Q: How does this 80-residue minibinder sit on its target, a Rieske domain-containing protein?

Target: MSDRRCPAAHLDDPTVCGGPVVVTVLDRFNAGADGCEHHGARLLASLDGGRIYPLPDAPPGASIRVFKAAASIRPFCWLDGPRTAPSQLSRAENHTQSGR

Starting design: GPLPPRIAIYRTEEGRNAIELRDADGNLYRIEVSDESLDAIDEAFNVNPVTSAADLQRIVDYLRARGLDPDVELVLLSAN

Here is the predicted structure of the unmutated complex.
């Protein structure tokens, strides 16, 4: 049996899954992947116009937890690169800096 | 035939949080909630399995009763 991670885990993301596959994450073009809460949040944070759906057997609150967690994750957080533009920062970072 | 009910969570263009339900008949409903309300929903109610407008209305009633998003309302986006 493969030790492959959930579909939402980007190939260059070295992190392990945070549990079973529980959510579907789609972009505005309905492309996306199913994922665990950990990789689902990282994928959602990286999509423009992303939407999240729970799988039928997901634990209570899975999609809300993923949606909330994504707000603190920078887009493509597994890539090296500058974090100088608002599009490269998390929602939380942008609101903290602009909420004044 | 009828489709499985689905609930989606996403960010609106205005930066608000939307919870959108497609019920078994294909009708689309939405509520828009604050970040604080998402915390309350996560702790108090299971968004899964929200399968009907009545289920989503219970979330609305809970938020209003707690003073979280007191103007929140269930909006019918599309009837099938």
């Amino acid at each position: 049996m493969s030790d492959r991670r959930c579909p939402a885990a980007h190939l260059d993301d070295p992190t392990v899954c945070g549990g079973p596959v529980v959510v579907t994450v789609l972009d505005r073009f309905n492309a996306g992947a199913d994922g665990c809460e950990h990789h689902g949040a990282r994928l959602l944070a990286s999509l423009d116009g992303g939407r999240i759906y729970p799988l039928p057997d997901a634990p209570p609150g899975a999609s809300i937890r993923v949606f909330k967690a994504a707000a603190s994750i920078r887009p493509f957080c597994w890539l090296d690169g500058p974090r100088t533009a608002p599009s490269q920062l998390s929602r939380a970072e942008n609101h903290t800096q602009s909420g004044r | 035939g009828p489709l499985p009910p689905r609930i989606a969570i996403y960010r609106t263009e205005e930066g608000r949080n939307a919870i959108e339900l497609r019920d078994a008949d294909g009708n689309l409903y939405r509520i828009e909630v604050s970040d604080e309300s998402l915390d309350a929903i996560d702790e108090a109610f299971n968004v899964n399995p929200v399968t009907s407008a009545a289920d989503l209305q219970r979330i609305v009633d809970y938020l209003r009763a707690r003073g979280l998003d007191p103007d929140v309302e269930l909006v019918l986006l599309s009837a099938n």

A: Every structure and effect here is a model's prediction, with no binding measurements behind it. The binder's first strand runs along target R51 to P54, with a backbone hydrogen bond from I9 to target I52. Its first helix covers target I64 and F67 and forms salt bridges with target K68 and R91. The following loop reaches target P60.

Q: Binder R11, in the first strand, rests on target F67 and the like-charged R91. R11P: good idea or bad idea for binding?

A: Bad idea; predicted binding drops. Proline keeps both contacts, but binder G15 and D35 lose their bonds to target R91, and N46 its bond to target G61. Those losses may outweigh a new hydrogen bond from N48 to target A58.

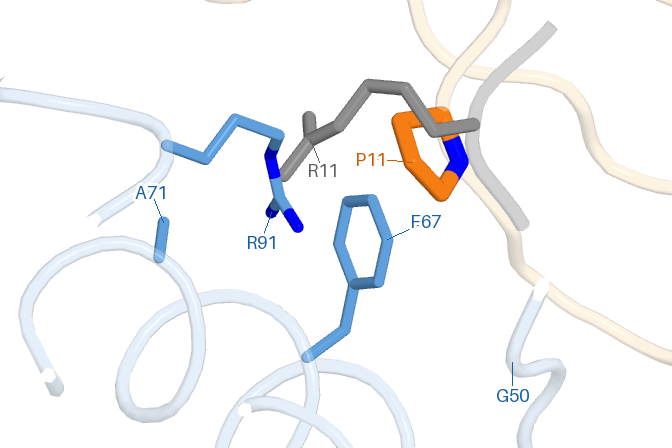
R11P near target F67 and R91, with the old side chain gray, the new one orange and target residues blue. Only one of the repeated predictions is pictured each time, with dashes for its possible hydrogen bonds; the discussion ignores those that don't recur across predictions.

Q: Y10 lies against target R51, while R22, in the second strand, has no lasting contact. Does Y10F+R22E improve binding?

A: Yes, in the prediction, and it becomes the working design. F10 still meets target R51, and E22 stays unengaged. I9's packing with target I52 and N46's bond to target G61 disappear, so the contacts don't explain the gain.

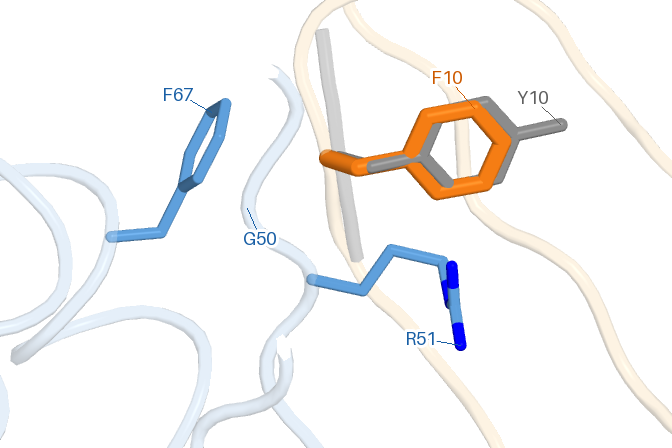
Y10F beside target G50, R51 and F67.

Q: R6 touches target Y53, and helix residue D35 pairs with target R91. Should I expect R6I+D35Q to leave binding intact, or change it?

A: Expect a change, much for the worse. I6 still touches target Y53, but Q35 only grazes target K68. The lost salt bridge may matter, though either mutation could be responsible.

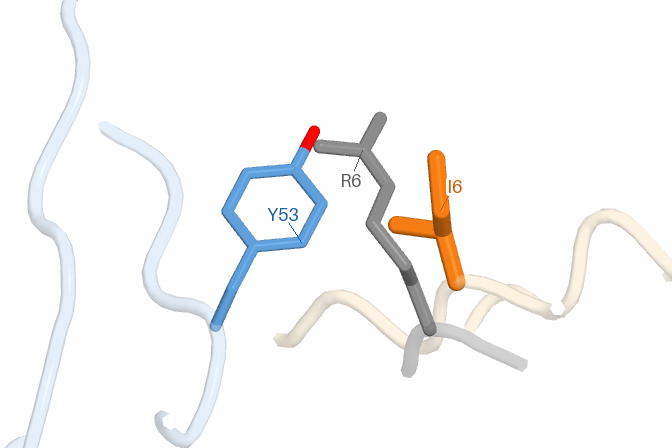
R6I next to target Y53.

Q: R6 and A8 both contact target Y53. Could R6L+A8Y give a tighter hold?

A: No, a looser predicted hold. Both keep that contact, and Y8 also reaches target L26 and R51. The added bulk may fit poorly, or losing arginine may cost more than tyrosine supplies.

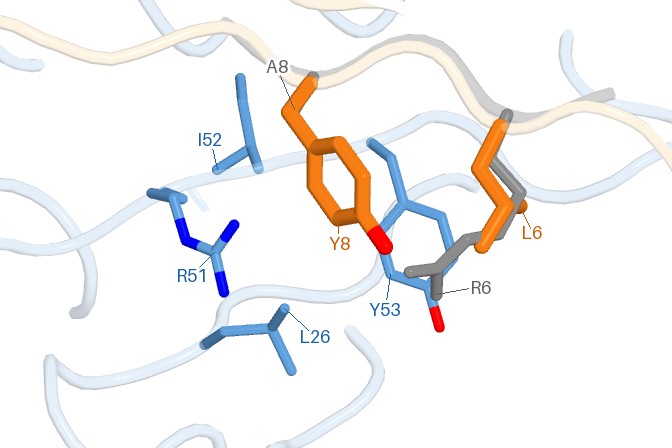
R6L+A8Y with target L26, R51 and Y53.

Q: R11 still sits against target F67 and R91. With F10 and E22 present, is the R11P variant a poorer binder than the working design?

A: Yes, it is predicted to be far poorer. The contacts persist and offer no explanation, although proline lacks a backbone NH and often suits strands badly.

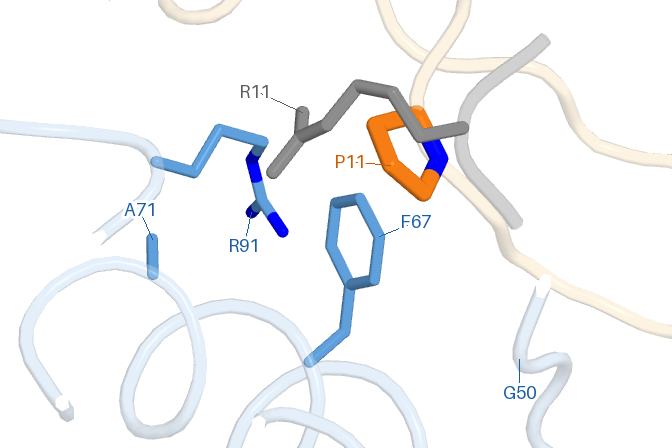
R11P beside target F67, A71 and R91.

Q: Loop residue F45 makes no consistent target contact. Is F45H a good idea or a bad one?

A: Neither, really. Modelled binding holds steady, and F45 stays. Histidine is also unengaged, and new contacts from D42 to target K68 and N46 to target G61 seem to add little.

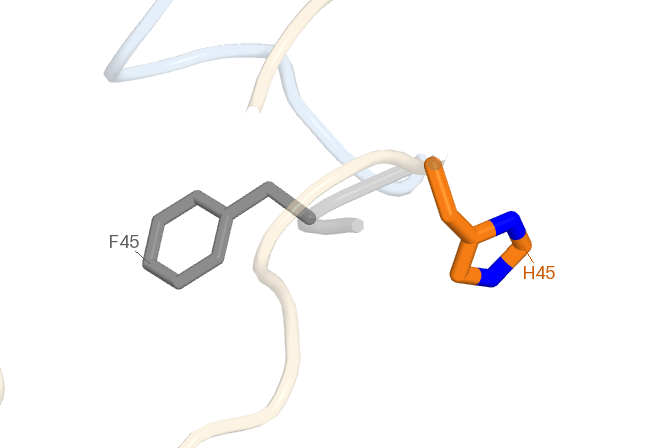
F45H, with the old binder overlaid on the new pose and no target residue near enough to draw.

Q: I7, in the first strand, leans on target P54. Does I7V improve binding?

A: No, it's predicted to be roughly neutral, so I7 remains. Valine just brushes target I52, Y53 and P54, suggesting that a smaller branched side chain is tolerated.

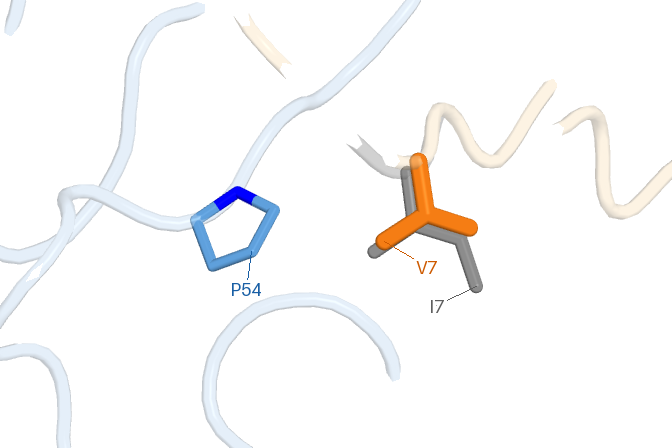
I7V next to target P54.

Q: F10 meets target R51, and helix residue I41 grazes target I64. Would F10V+I41H leave binding intact, or change it?

A: Change it, for the worse, in the model. V10 still meets target R51 and R11 gains a backbone bond to target G50, but H41 disengages. I7 also loses target P54 and D42 loses target I64, so poorer packing is a plausible cause.

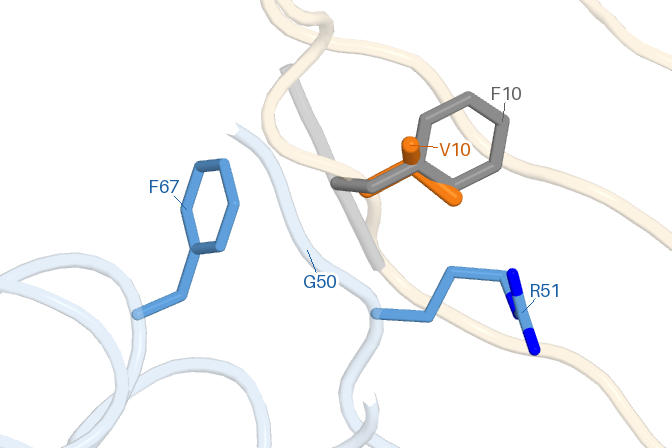
F10V near target G50, R51 and F67.

Q: A8 touches target Y53, and R11 touches target F67 and R91. Could A8I+R11S tighten the hold?

A: No, the computed hold is much looser. I8 keeps its partner, but S11 scarcely reaches either of its own, and I7 loses target P54. Serine may be too small, though its effect isn't isolated.

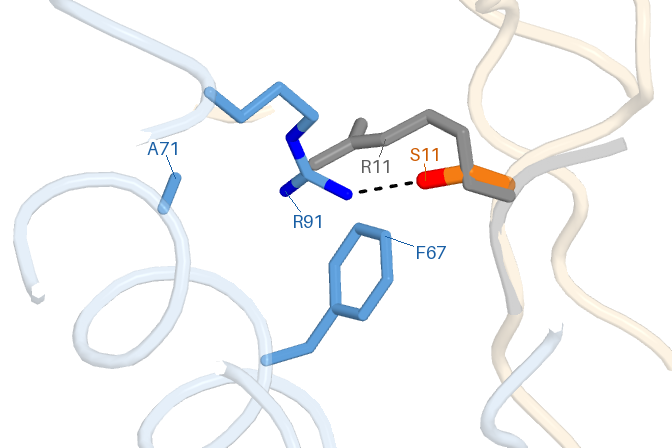
R11S with target F67, A71 and R91.

Q: F10 lies against target R51, and second-strand N17 against target F67. Is F10Y+N17Q a poorer binder than the working design?

A: Yes, far poorer by prediction. Both residues keep their partners, so the contacts don't reveal whether the restored hydroxyl or the longer amide is the trouble.

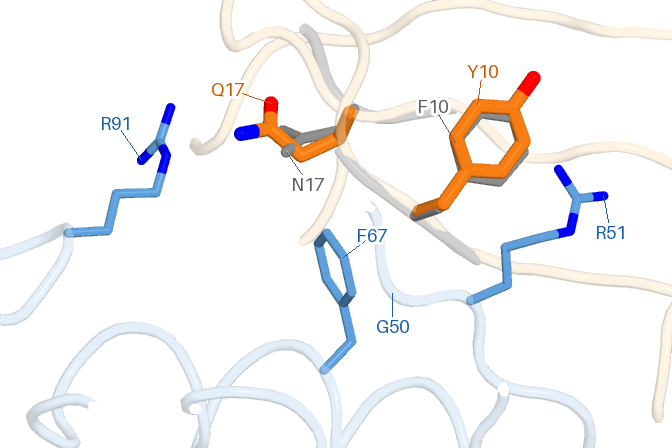
F10Y+N17Q among target R51, F67 and R91.

Q: R6 rests on target Y53. R6K: good idea or bad?

A: Bad idea; predicted affinity falls. Lysine preserves the charge and the contact, which suggests that arginine's flat guanidinium group suits the aromatic ring. That would also fit the variants containing I6 and L6.

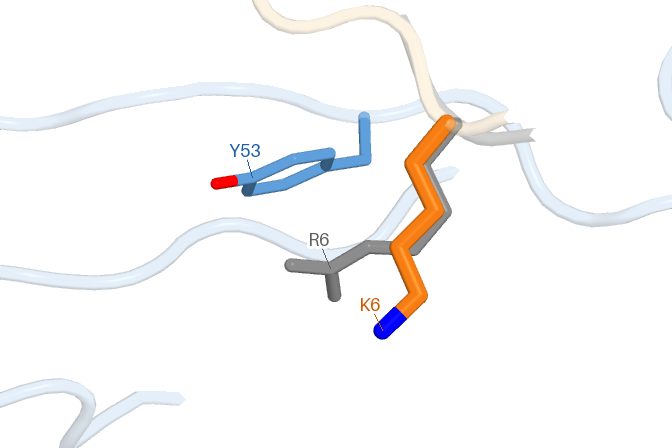
R6K beside target Y53.

Q: In the working design, loop residue V47 has no stable target contact. Does V47I improve binding?

A: Yes, predicted binding improves, and I47 joins the working design. It reaches target I64, probably because the extra carbon closes a gap between hydrophobic side chains.

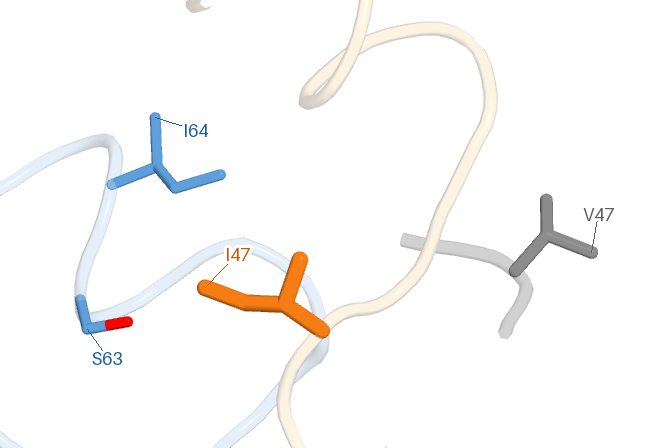
V47I near target S63 and I64, with the old binder overlaid on the new pose.

Q: Second-strand E20 forms a salt bridge with target R51, and I47 touches target I64. Should I expect E20A+I47V to leave binding intact?

A: Expect a large change for the worse. A20 loses the bridge, and V47 only skims target I64. Both losses plausibly contribute.

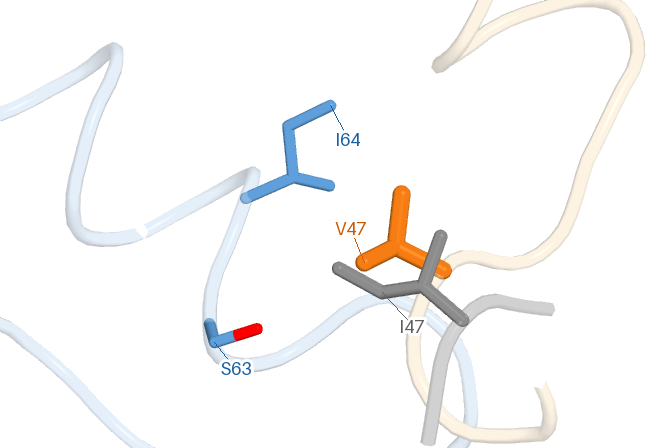
I47V beside target S63 and I64.

Q: Helix residue D42 touches target I64 and pairs with target K68, while loop residue N46 meets target P60. Could D42V+N46Y give a tighter hold?

A: No, a far looser one is predicted. V42 keeps target I64 but forfeits the salt bridge, and Y46 merely brushes target P60, G61 and R65. Binder I47 and N48 lose contacts too, suggesting an unseated loop.

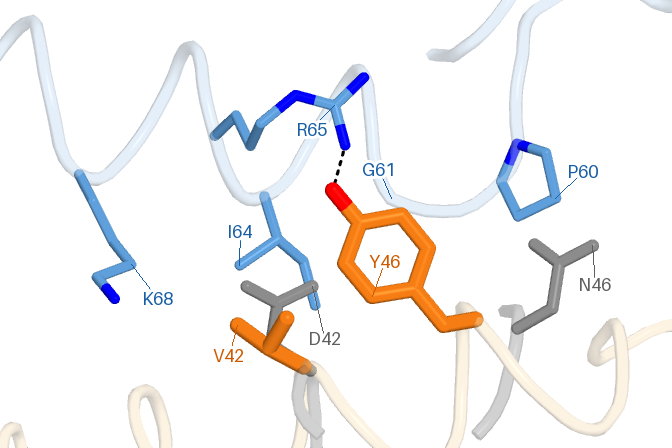
D42V+N46Y with target P60, G61, I64, R65 and K68.

Q: R11 contacts target F67 and R91, while binder T51, in a loop, has no regular partner. Is R11P+T51K a poorer binder than the working design?

A: No, it is predicted to be better, and both mutations carry forward. P11 keeps both contacts and K51 stays unengaged. Binder P2 gains target T24 and Y53, while G15 loses its bond to target R91. Relieving charge repulsion can't be the whole story, since R11P alone hurt twice. Proline's effect may depend on binder K51 or I47.

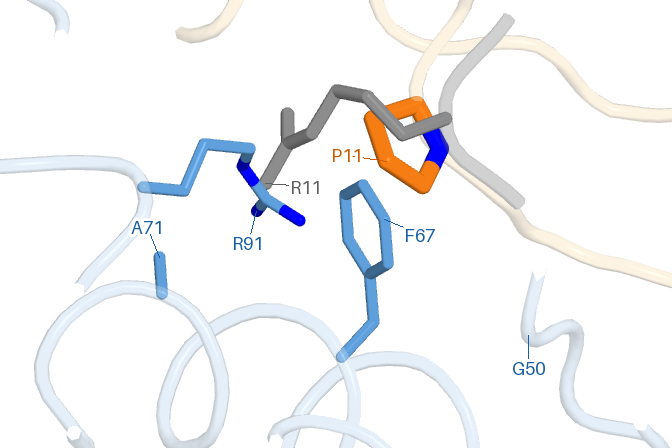
R11P near target G50, F67 and R91.

Q: F10 touches target R51, and P11 touches target F67 and R91. F10I+P11R: good idea or bad?

A: Bad idea; computed binding drops. Both positions keep their partners and G15 regains its bond to target R91, but P2 loses target T24 and Y53, and A8 loses target R51. Those losses may contribute, as may the returning positive charge beside target R91.

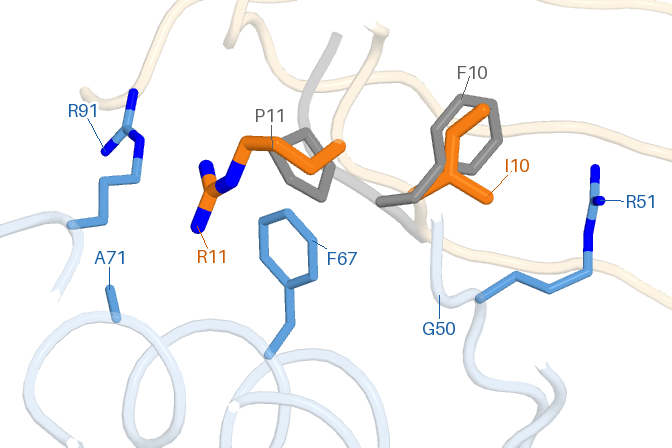
F10I+P11R with target R51, F67 and R91.

Q: Which design comes out best?

A: The one carrying Y10F+R11P+R22E+V47I+T51K. It is predicted to bind far better than the start, with a confidently modelled interface.

Final design: GPLPPRIAIFPTEEGRNAIELEDADGNLYRIEVSDESLDAIDEAFNINPVKSAADLQRIVDYLRARGLDPDVELVLLSAN

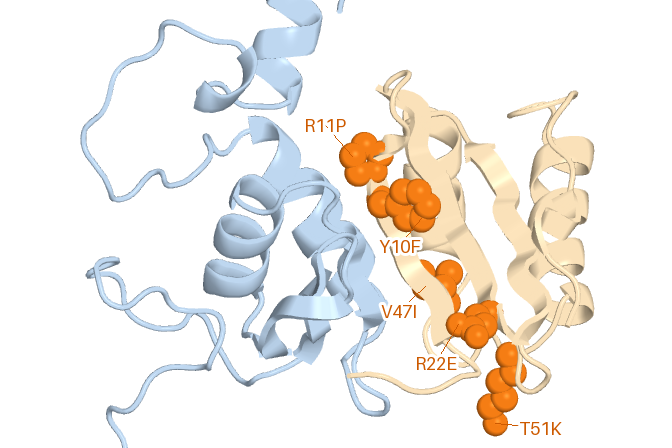
The final complex, with the target pale blue, the binder pale orange and side chains changed from the start as orange spheres.

Q: So what does this target want from a binder?

A: The predictions favor a strand paired with target I52, with binder I9, L38 and I47 covering the hydrophobic patch at target I64 and F67. Along that strand they favor arginine at 6 and alanine at 8 against target Y53, isoleucine or valine at 7, and phenylalanine at 10 against target R51. Acidic E20 and D39 complement target R51 and K68, while N46 and N48 seat the loop. The preferences at 6, 7 and 47 are clearest, because single mutations isolate them.

They argue against shortening I47, and against proline at 11 except in the setting that includes I47 and K51. Variants removing the acid at binder 20, 35 or 42 all fare far worse, though each carries a second mutation, so keeping those charges is the cautious choice.